Side-chain swaps in an antibody Fv against a Traorella C39 peptidase domain protein

An aspartate on a short loop between helices marks the site studied here on a cysteine peptidase family C39 domain-containing protein from Traorella. The binder is an antibody Fv. Nothing is measured in a lab: every structure and every effect is computed.

Target, possibly one domain of the protein: MNCGIEVLKRLNELIDTDLTKVICRCEKKLGEKGLCMSDLFEELNLVLPCQAVSSLHLIKKTPYIAFIGFDHHGHYVLVEDVQKKVRVYDPAKGFLKMTKFHFYMIWSKKAIVFML

Starting design: VH: DVQLQESGPSLVKPSQTLSLTCSVTGDSITRGYWSWIRKFPGNRLEYMGYVNSRGNTYYNPSLKSRISITRDTSKNQYYLDLNSVTTEDTATYYCANLRRNYWGQGTLVTVSA VL: DIVLTQSPATLSVTPGNSVSLSCRASQSVSSALHWYQQKSHESPRLLIKYASSRVSGIPSRFRGRGRGTRFRLSINSVETEDFGMYFCQQTLEQPYTFGGGTKLEIK

Co-folded model of the target and the binder:
């Protein structure tokens, strides 16, 4: 299982833009450690305007892709909704709800946000 | 839960127009791609086309001059019209949203004199 | 149109044994190949998306592999509820197309 690819598959279910070709191209770019964020960003940006951000105040809309984790055990998740709690799709754990504080503590300050 | 339900006549005479409705509950047809797919006797499946969130359509070239897919967002329904049918159009018709993995239960339409 | 050719057309198996179903595309579909099961009087049930990703709730005995033009669906230790039709589908290019199906039946 590759978390970047699984996040793309989930995102493809939630938005209007068809990401099938993005998924296929990203699968070709997988390295031993998975999908690097620059490749993920570049492929997404070909079909869907996006920005790489490192700051919570720059994140205005859901869904967005976030990188979470400590040290070398980080991985991609999809933040699907933010109300009182943060609703997250984690390819390894499934669908999670957590406090904003909990999410902030695990978020590695790397996210890809979408202009739609 | 999301439900797709096909409705329409089960018997249509040759040369007439086959008209079906897909009623969608649990999700809005204002987002995504809403398709028609049919299965012929003998288990051959054919993708017929879609209508999307903006009202744009795609039609399989094999059906292009005969097919129309429309929608009514106020009723959360979308429709299939297939003109000038023949017995070769006898099939089970499904409405579906493939990216979201929604399928209706299917409705058999027989074209017979 | 991209033609998907499934083989065999019919596969007879005793429950408990394992099987492998083949799907070949007339041109590359990369990984945009999906597998469905359809039992009598039911809608198609998506098993595997993008060649190898099992849909949530699908038993682990279903496994997909392949890329490009050659794909397989494996069912380890077939159970009685597995009998029915299996179809592959490509979604790389319109019109989307389906294979002709493999009927999995009890031996």
């Amino acid at each position: 299982m590759n978390c970047g690819i699984e996040v793309l598959k989930r995102l493809n279910e939630l938005i209007d833009t068809d990401l099938t070709k993005v998924i296929c191209r990203c699968e070709k770019k997988l390295g031993e450690k998975g999908l690097c964020m620059s490749d993920l960003f570049e492929e997404l940006n070909l079909v869907l305007p996006c920005q790489a951000v490192s700051s919570l105040h720059l994140i205005k809309k859901t869904p967005y892709i976030a990188f979470i984790g400590f040290d070398h055990h980080g991985h991609y998740v999809l933040v699907e909704d933010v109300q009182k709690k943060v609703r997250v799709y984690d390819p390894a754990k499934g669908f999670l709800k957590m406090t904003k504080f909990h999410f902030y503590m695990i978020w590695s300050k790397k996210a890809i946000v979408f202009m739609l | 839960d999301v439900q797709l339900q096909e409705s329409g006549p089960s018997l249509v005479k040759p040369s007439q127009t086959l008209s079906l409705t897909c009623s969608v509950t649990g999700d809005s047809i204002t987002r995504g791609y809403w398709s028609w797919i049919r299965k012929f006797p003998g288990n051959r499946l054919e993708y017929m086309g879609y209508v999307n969130s903006r009202g744009n359509t795609y039609y399989n070239p094999s059906l292009k001059s005969r097919i129309s897919i429309t929608r009514d967002t106020s009723k959360n329904q979308y429709y299939l019209d297939l003109n000038s049918v023949t017995t070769e159009d006898t099939a089970t018709y499904y409405c579906a949203n493939l990216r979201r993995n929604y399928w209706g239960q299917g409705t058999l339409v027989t074209v017979s004199a | 149109d991209i033609v998907l050719t499934q083989s065999p057309a019919t596969l007879s198996v005793t429950p408990g044994n394992s099987v492998s179903l083949s799907c070949r595309a007339s041109q590359s579909v990369s990984s945009a190949l999906h597998w469905y099961q359809q039992k009598s009087h039911e809608s198609p049930r998506l098993l595997i998306k993008y060649a190898s990703s099992r849909v949530s709730g699908i038993p682990s005995r279903f496994r997909g592999r392949g890329r490009g033009t050659r794909f397989r669906l494996s069912i380890n230790s077939v159970e009685t509820e597995d009998f029915g039709m299996y179809f592959c589908q490509q979604t790389l290019e319109q019109p989307y197309t389906f294979g002709g199906g493999t009927k999995l039946e009890i031996k």

Binder residues carry H: or L: for the heavy or light chain, and target residues have no prefix. Numbering is sequential along each chain. At the start, the heavy chain meets the loop around that aspartate, D16, while the light chain lies across the flanking helices. Each mutant is made from, and compared with, the best design so far, called the template.

L:T91I is predicted to make the binder neither tighter nor looser. In CDR-L3, threonine only grazes T20, whereas the larger isoleucine rests against it. L:Y96 gains a hydrogen bond to D18 while L:Y50 loses its bond to T20, so the changes may cancel. The swap is dropped.

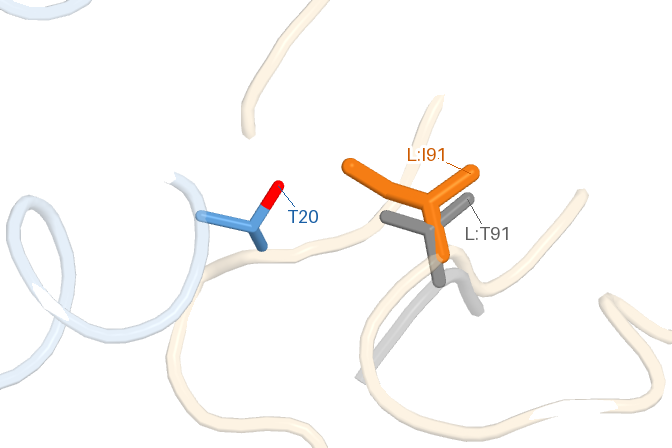
L:T91I beside T20, with the old side chain gray, the new one orange and target residues blue. The close-ups each come from a single predicted structure, whose polar contacts are dashed; some don't hold up in repeat predictions, and the text doesn't count them.

Together, H:R54N, L:S53D and L:Y96T strengthen the predicted interaction. In CDR-L2, L:S53 hydrogen-bonds to E6 and K9; aspartate instead forms a salt bridge with K9, which may outweigh its closeness to the negative E6. H:54 makes no lasting contact in either form, L:96 gives up a faint touch on D18, and H:Y33 now leans on D16. No swap is isolated, and all three enter the template.

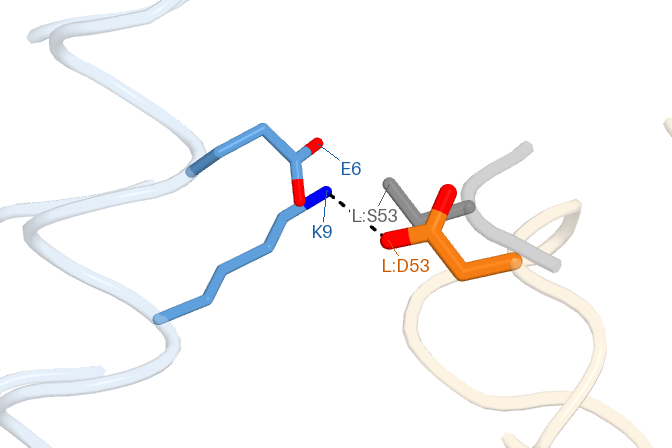
L:S53D with target E6 and K9.

Carrying H:G32R, L:S30D and L:Y50N, the binder is expected to be far weaker. In the template, the H:G32 backbone bonds to D16, L:S30 touches C24, and L:Y50 lies on K9 and I23 while bonding to N12. The mutant cannot be placed reliably. Crowding near D16, an acid near E27 or loss of the ring could each contribute, and the template stands.

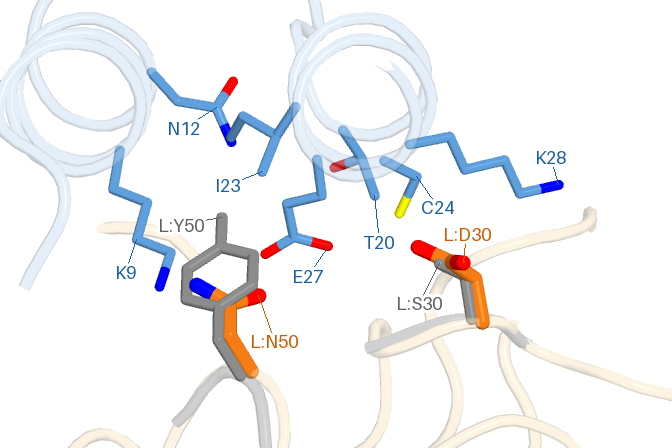
L:S30D and L:Y50N laid onto the earlier pose, with K9, N12, I23, C24 and E27.

H:R99F, L:K49I and L:Y50E leave predicted affinity about where it is, but in a different pose. In the template, H:R99 of CDR-H3 bonds to the backbone of N12, I15, D16 and T17, and framework residue L:K49 pairs with E13. In the mutant, H:F99 sits against target F101, H102, M105 and I106, L:I49 against T99 and F101, and L:E50 against K100. The new nonpolar side chains seem to suit another, more hydrophobic patch, so the tie does not show that the original site tolerates them. None is kept.

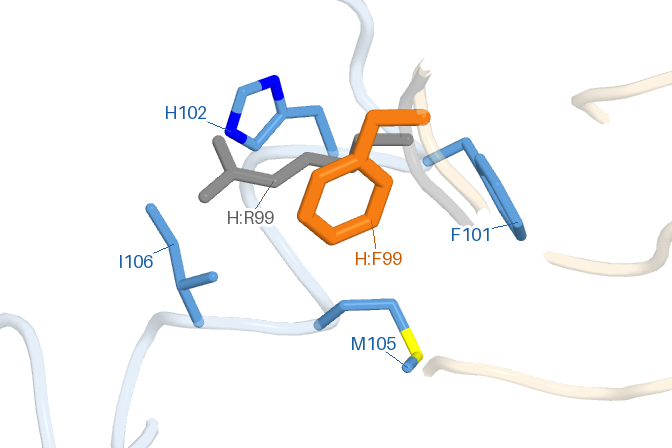
H:R99F with target F101, H102, M105 and I106, the old binder laid onto the new pose.

The modelled effect of H:Y33T with L:T91S is a stronger interaction. Threonine in CDR-H1 gives up the tyrosine's contact with D16, and serine at L:91 brushes T20 just as threonine does. Both side chains shrink, but the contacts do not explain the gain. The pair joins the template.

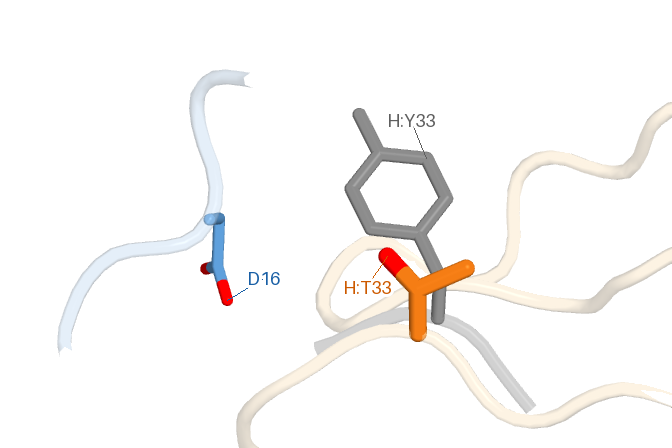
H:Y33T with target D16.

With H:R99K and L:L92E, the binder is predicted to be much weaker, and it has no dependable pose. Lysine keeps the charge of H:R99 but lacks the branched guanidinium group that can donate hydrogen bonds in several directions along the loop. Glutamate replaces a CDR-L3 leucine that rests on K21. Either loss could matter, and both swaps are discarded.

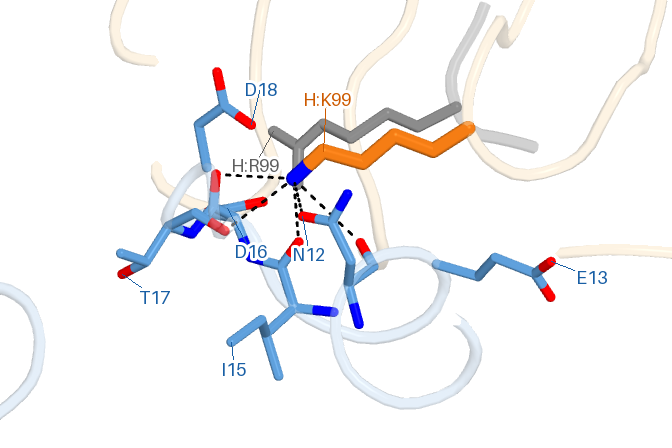
H:R99K with N12, E13 and the loop from I15 to D18.

H:G32S and L:Y50E make for a far looser binder in the prediction, with no clear placement on the target. Serine adds a side chain where the glycine backbone meets D16, and glutamate removes the aromatic surface covering K9 and I23. Their shares of the loss cannot be separated, and the template is unchanged.

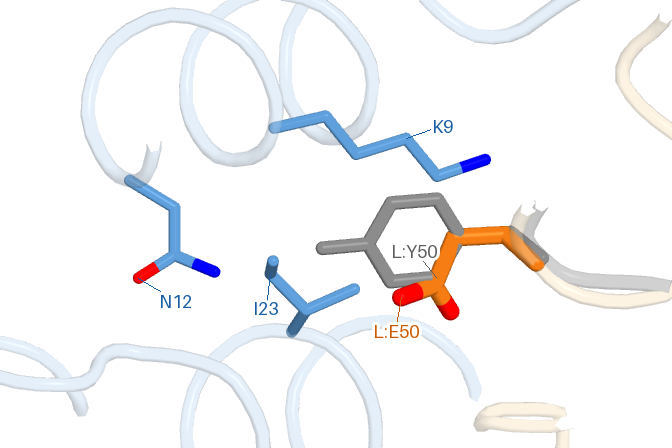
L:Y50E laid onto the earlier pose, with K9, N12 and I23.

Combining H:R99Y with L:Y50R greatly weakens the computed interaction. No trustworthy complex emerges, so the explanation rests on the old contacts. Tyrosine probably cannot reproduce the arginine's bonds to the loop backbone, and arginine at L:50 would bring positive charge up against K9. Neither is retained.

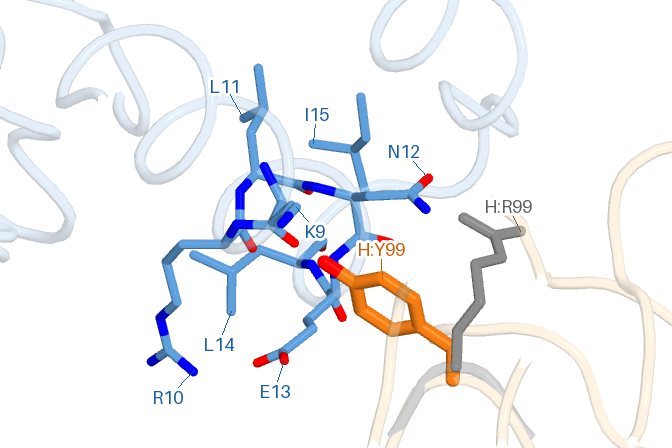
H:R99Y laid onto the earlier pose, with target residues K9 to I15.

Carrying L:S31D and L:L92T, the binder is expected to be much weaker, and its position is uncertain. L:S31 in CDR-L1 hydrogen-bonds to E27, so aspartate would set one acid against another. Threonine at L:92 offers K21 less nonpolar surface than leucine does. Both are plausible causes, and the mutant is set aside.

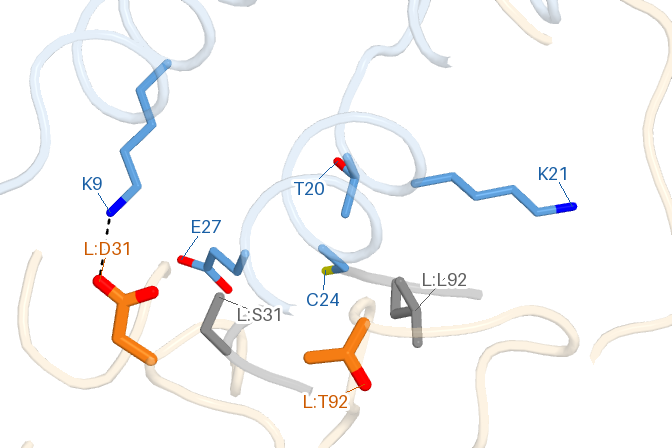
L:S31D and L:L92T with K9, T20, K21, C24 and E27.

L:Y50H alone is predicted to make the binder looser. Histidine still lies against K9 but loses the tyrosine's contact with I23 and its hydrogen bond to N12. This swap isolates the position, and suggests that the longer phenol side chain is needed to span both helices. Tyrosine stays.

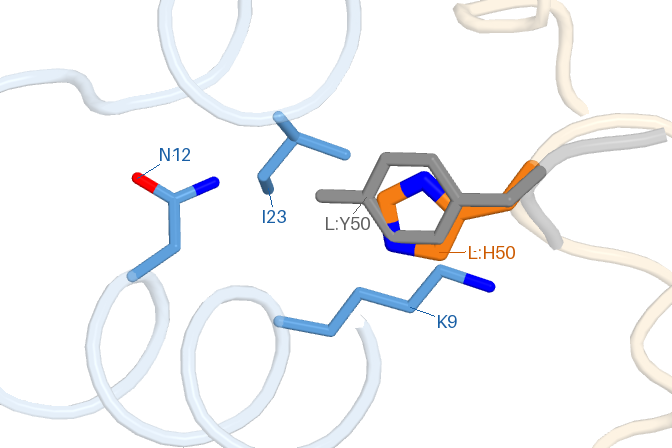
L:Y50H with K9, N12 and I23.

H:G32Q, H:N54R and L:D53S together weaken the modelled interaction. Glutamine loses the glycine's backbone bond to D16 and only skims E13, L14 and D16, although H:T33 gains hydrogen bonds to D16 and H:S53 settles against it. H:54 still has no stable partner. Serine at L:53 reduces the K9 salt bridge to a hydrogen bond. The new D16 contacts apparently fail to compensate, and the template holds.

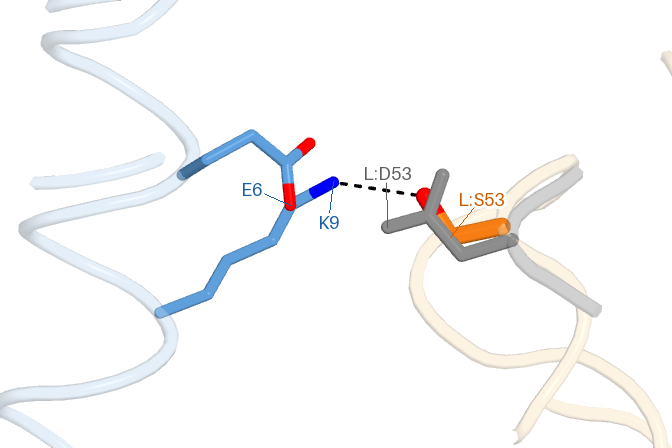
L:D53S with target E6 and K9.

With H:N54D and L:D53S, the binder is predicted to be weaker than the template. Neither residue at H:54 holds a contact, while L:53 again trades its salt bridge for a hydrogen bond to K9. This points to the charge pair being worth its proximity to E6, though H:54 changes whenever L:53 does and may contribute. Both swaps are dropped.

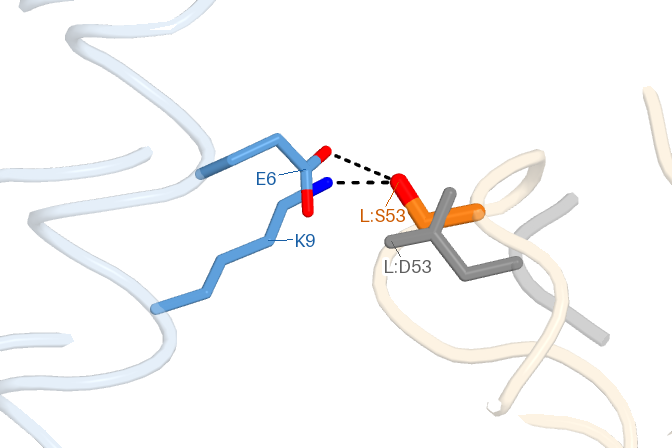
The L:D53S swap beside E6 and K9.

H:R31K, H:R99I and L:L92F are expected to make the binder far looser. H:31 grazes D16 either way, and L:F92 adds C24 to the leucine's contact with K21. Isoleucine at H:99 touches N12 and E13 but makes none of the arginine's hydrogen bonds. L:Y50 also loses its bond to N12, while L:R67 gains contacts with the C24 backbone and K28. Added packing seems a poor exchange for the polar network, and nothing is carried forward.

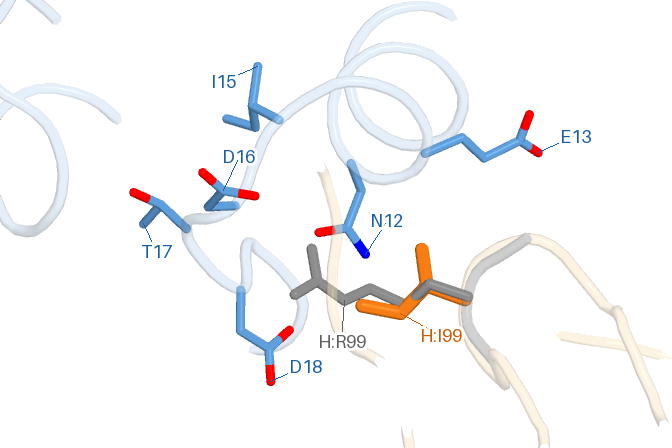
H:R99I with N12, E13, I15, D16, T17 and D18.

H:S53G strengthens the predicted interaction. The serine in CDR-H2 hydrogen-bonds to D16; glycine does so through a backbone bond, and the neighbouring H:N54 gains one too. Removing the side chain probably lets this turn fit more closely around the aspartate. The swap enters the template.

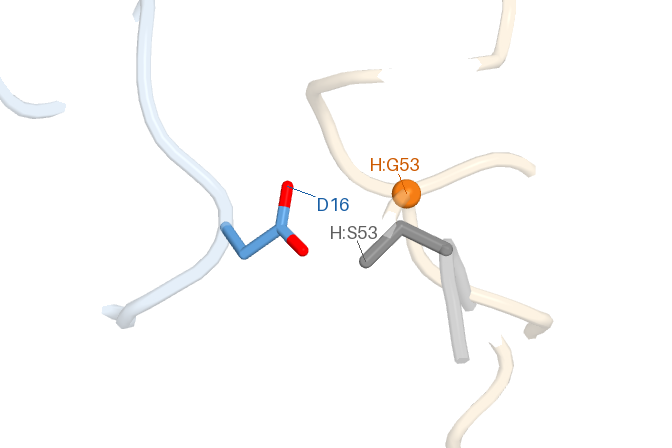
H:S53G with target D16.

Carrying H:R99Y, H:R100G and L:E93D, the binder is computed to be far weaker, with no reliable pose. Besides the H:R99 network, it gives up H:R100, which lies along E13 and L14 and bonds to their backbone. The shorter acid at L:93 may also struggle to keep the salt bridge with K21. The effects are not separable, and the template stands.

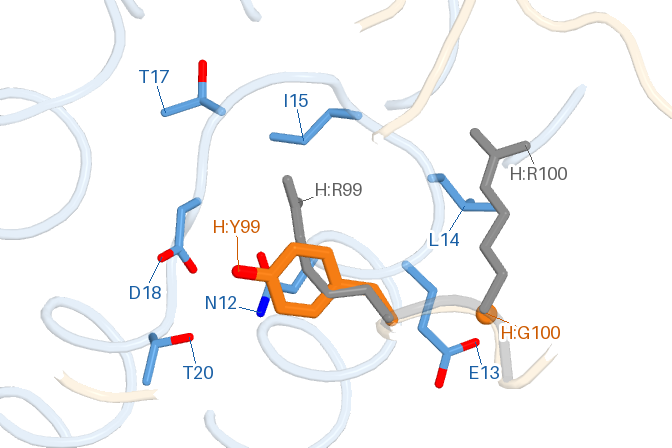
H:R99Y and H:R100G laid onto the earlier pose, with N12 to I15, T17, D18 and T20.

The best design overall carries H:Y33T, H:S53G, H:R54N, L:S53D, L:T91S and L:Y96T. It is predicted to bind far better than the starting design, and its interface is modelled with confidence.

Final design: VH: DVQLQESGPSLVKPSQTLSLTCSVTGDSITRGTWSWIRKFPGNRLEYMGYVNGNGNTYYNPSLKSRISITRDTSKNQYYLDLNSVTTEDTATYYCANLRRNYWGQGTLVTVSA VL: DIVLTQSPATLSVTPGNSVSLSCRASQSVSSALHWYQQKSHESPRLLIKYASDRVSGIPSRFRGRGRGTRFRLSINSVETEDFGMYFCQQSLEQPTTFGGGTKLEIK

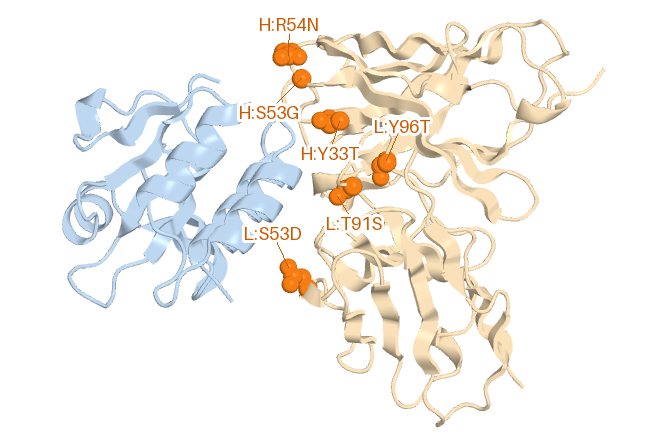
The final complex, with the target pale blue, the binder pale orange and side chains that differ from the start as orange spheres.

At the target's loop, the predictions favor hydrogen-bond donors and little bulk around D16. Arginine at H:99 engages N12 and the loop backbone, arginine at H:100 covers E13 and L14, and H:G32, H:G53 and H:N54 meet D16 through backbone bonds. On the helices, they favor tyrosine at L:50 across K9, N12 and I23, surrounded by complementary charges: L:D53 for K9, L:K49 for E13, L:E93 for K21 and L:R67 for E27. L:S31 adds a neutral donor for E27, and L:L92 a nonpolar surface for K21. Of these preferences, only H:G53 and L:Y50 rest on single swaps; the others are inferred from grouped swaps or contacts alone.

The predictions argue against replacing H:R99, even with lysine, or L:Y50, even with histidine, since every such mutant fares worse or moves to another patch. More tentatively, they disfavor a side chain at H:32, an acid facing E27, replacement of L:L92 and loss of the acid facing K9.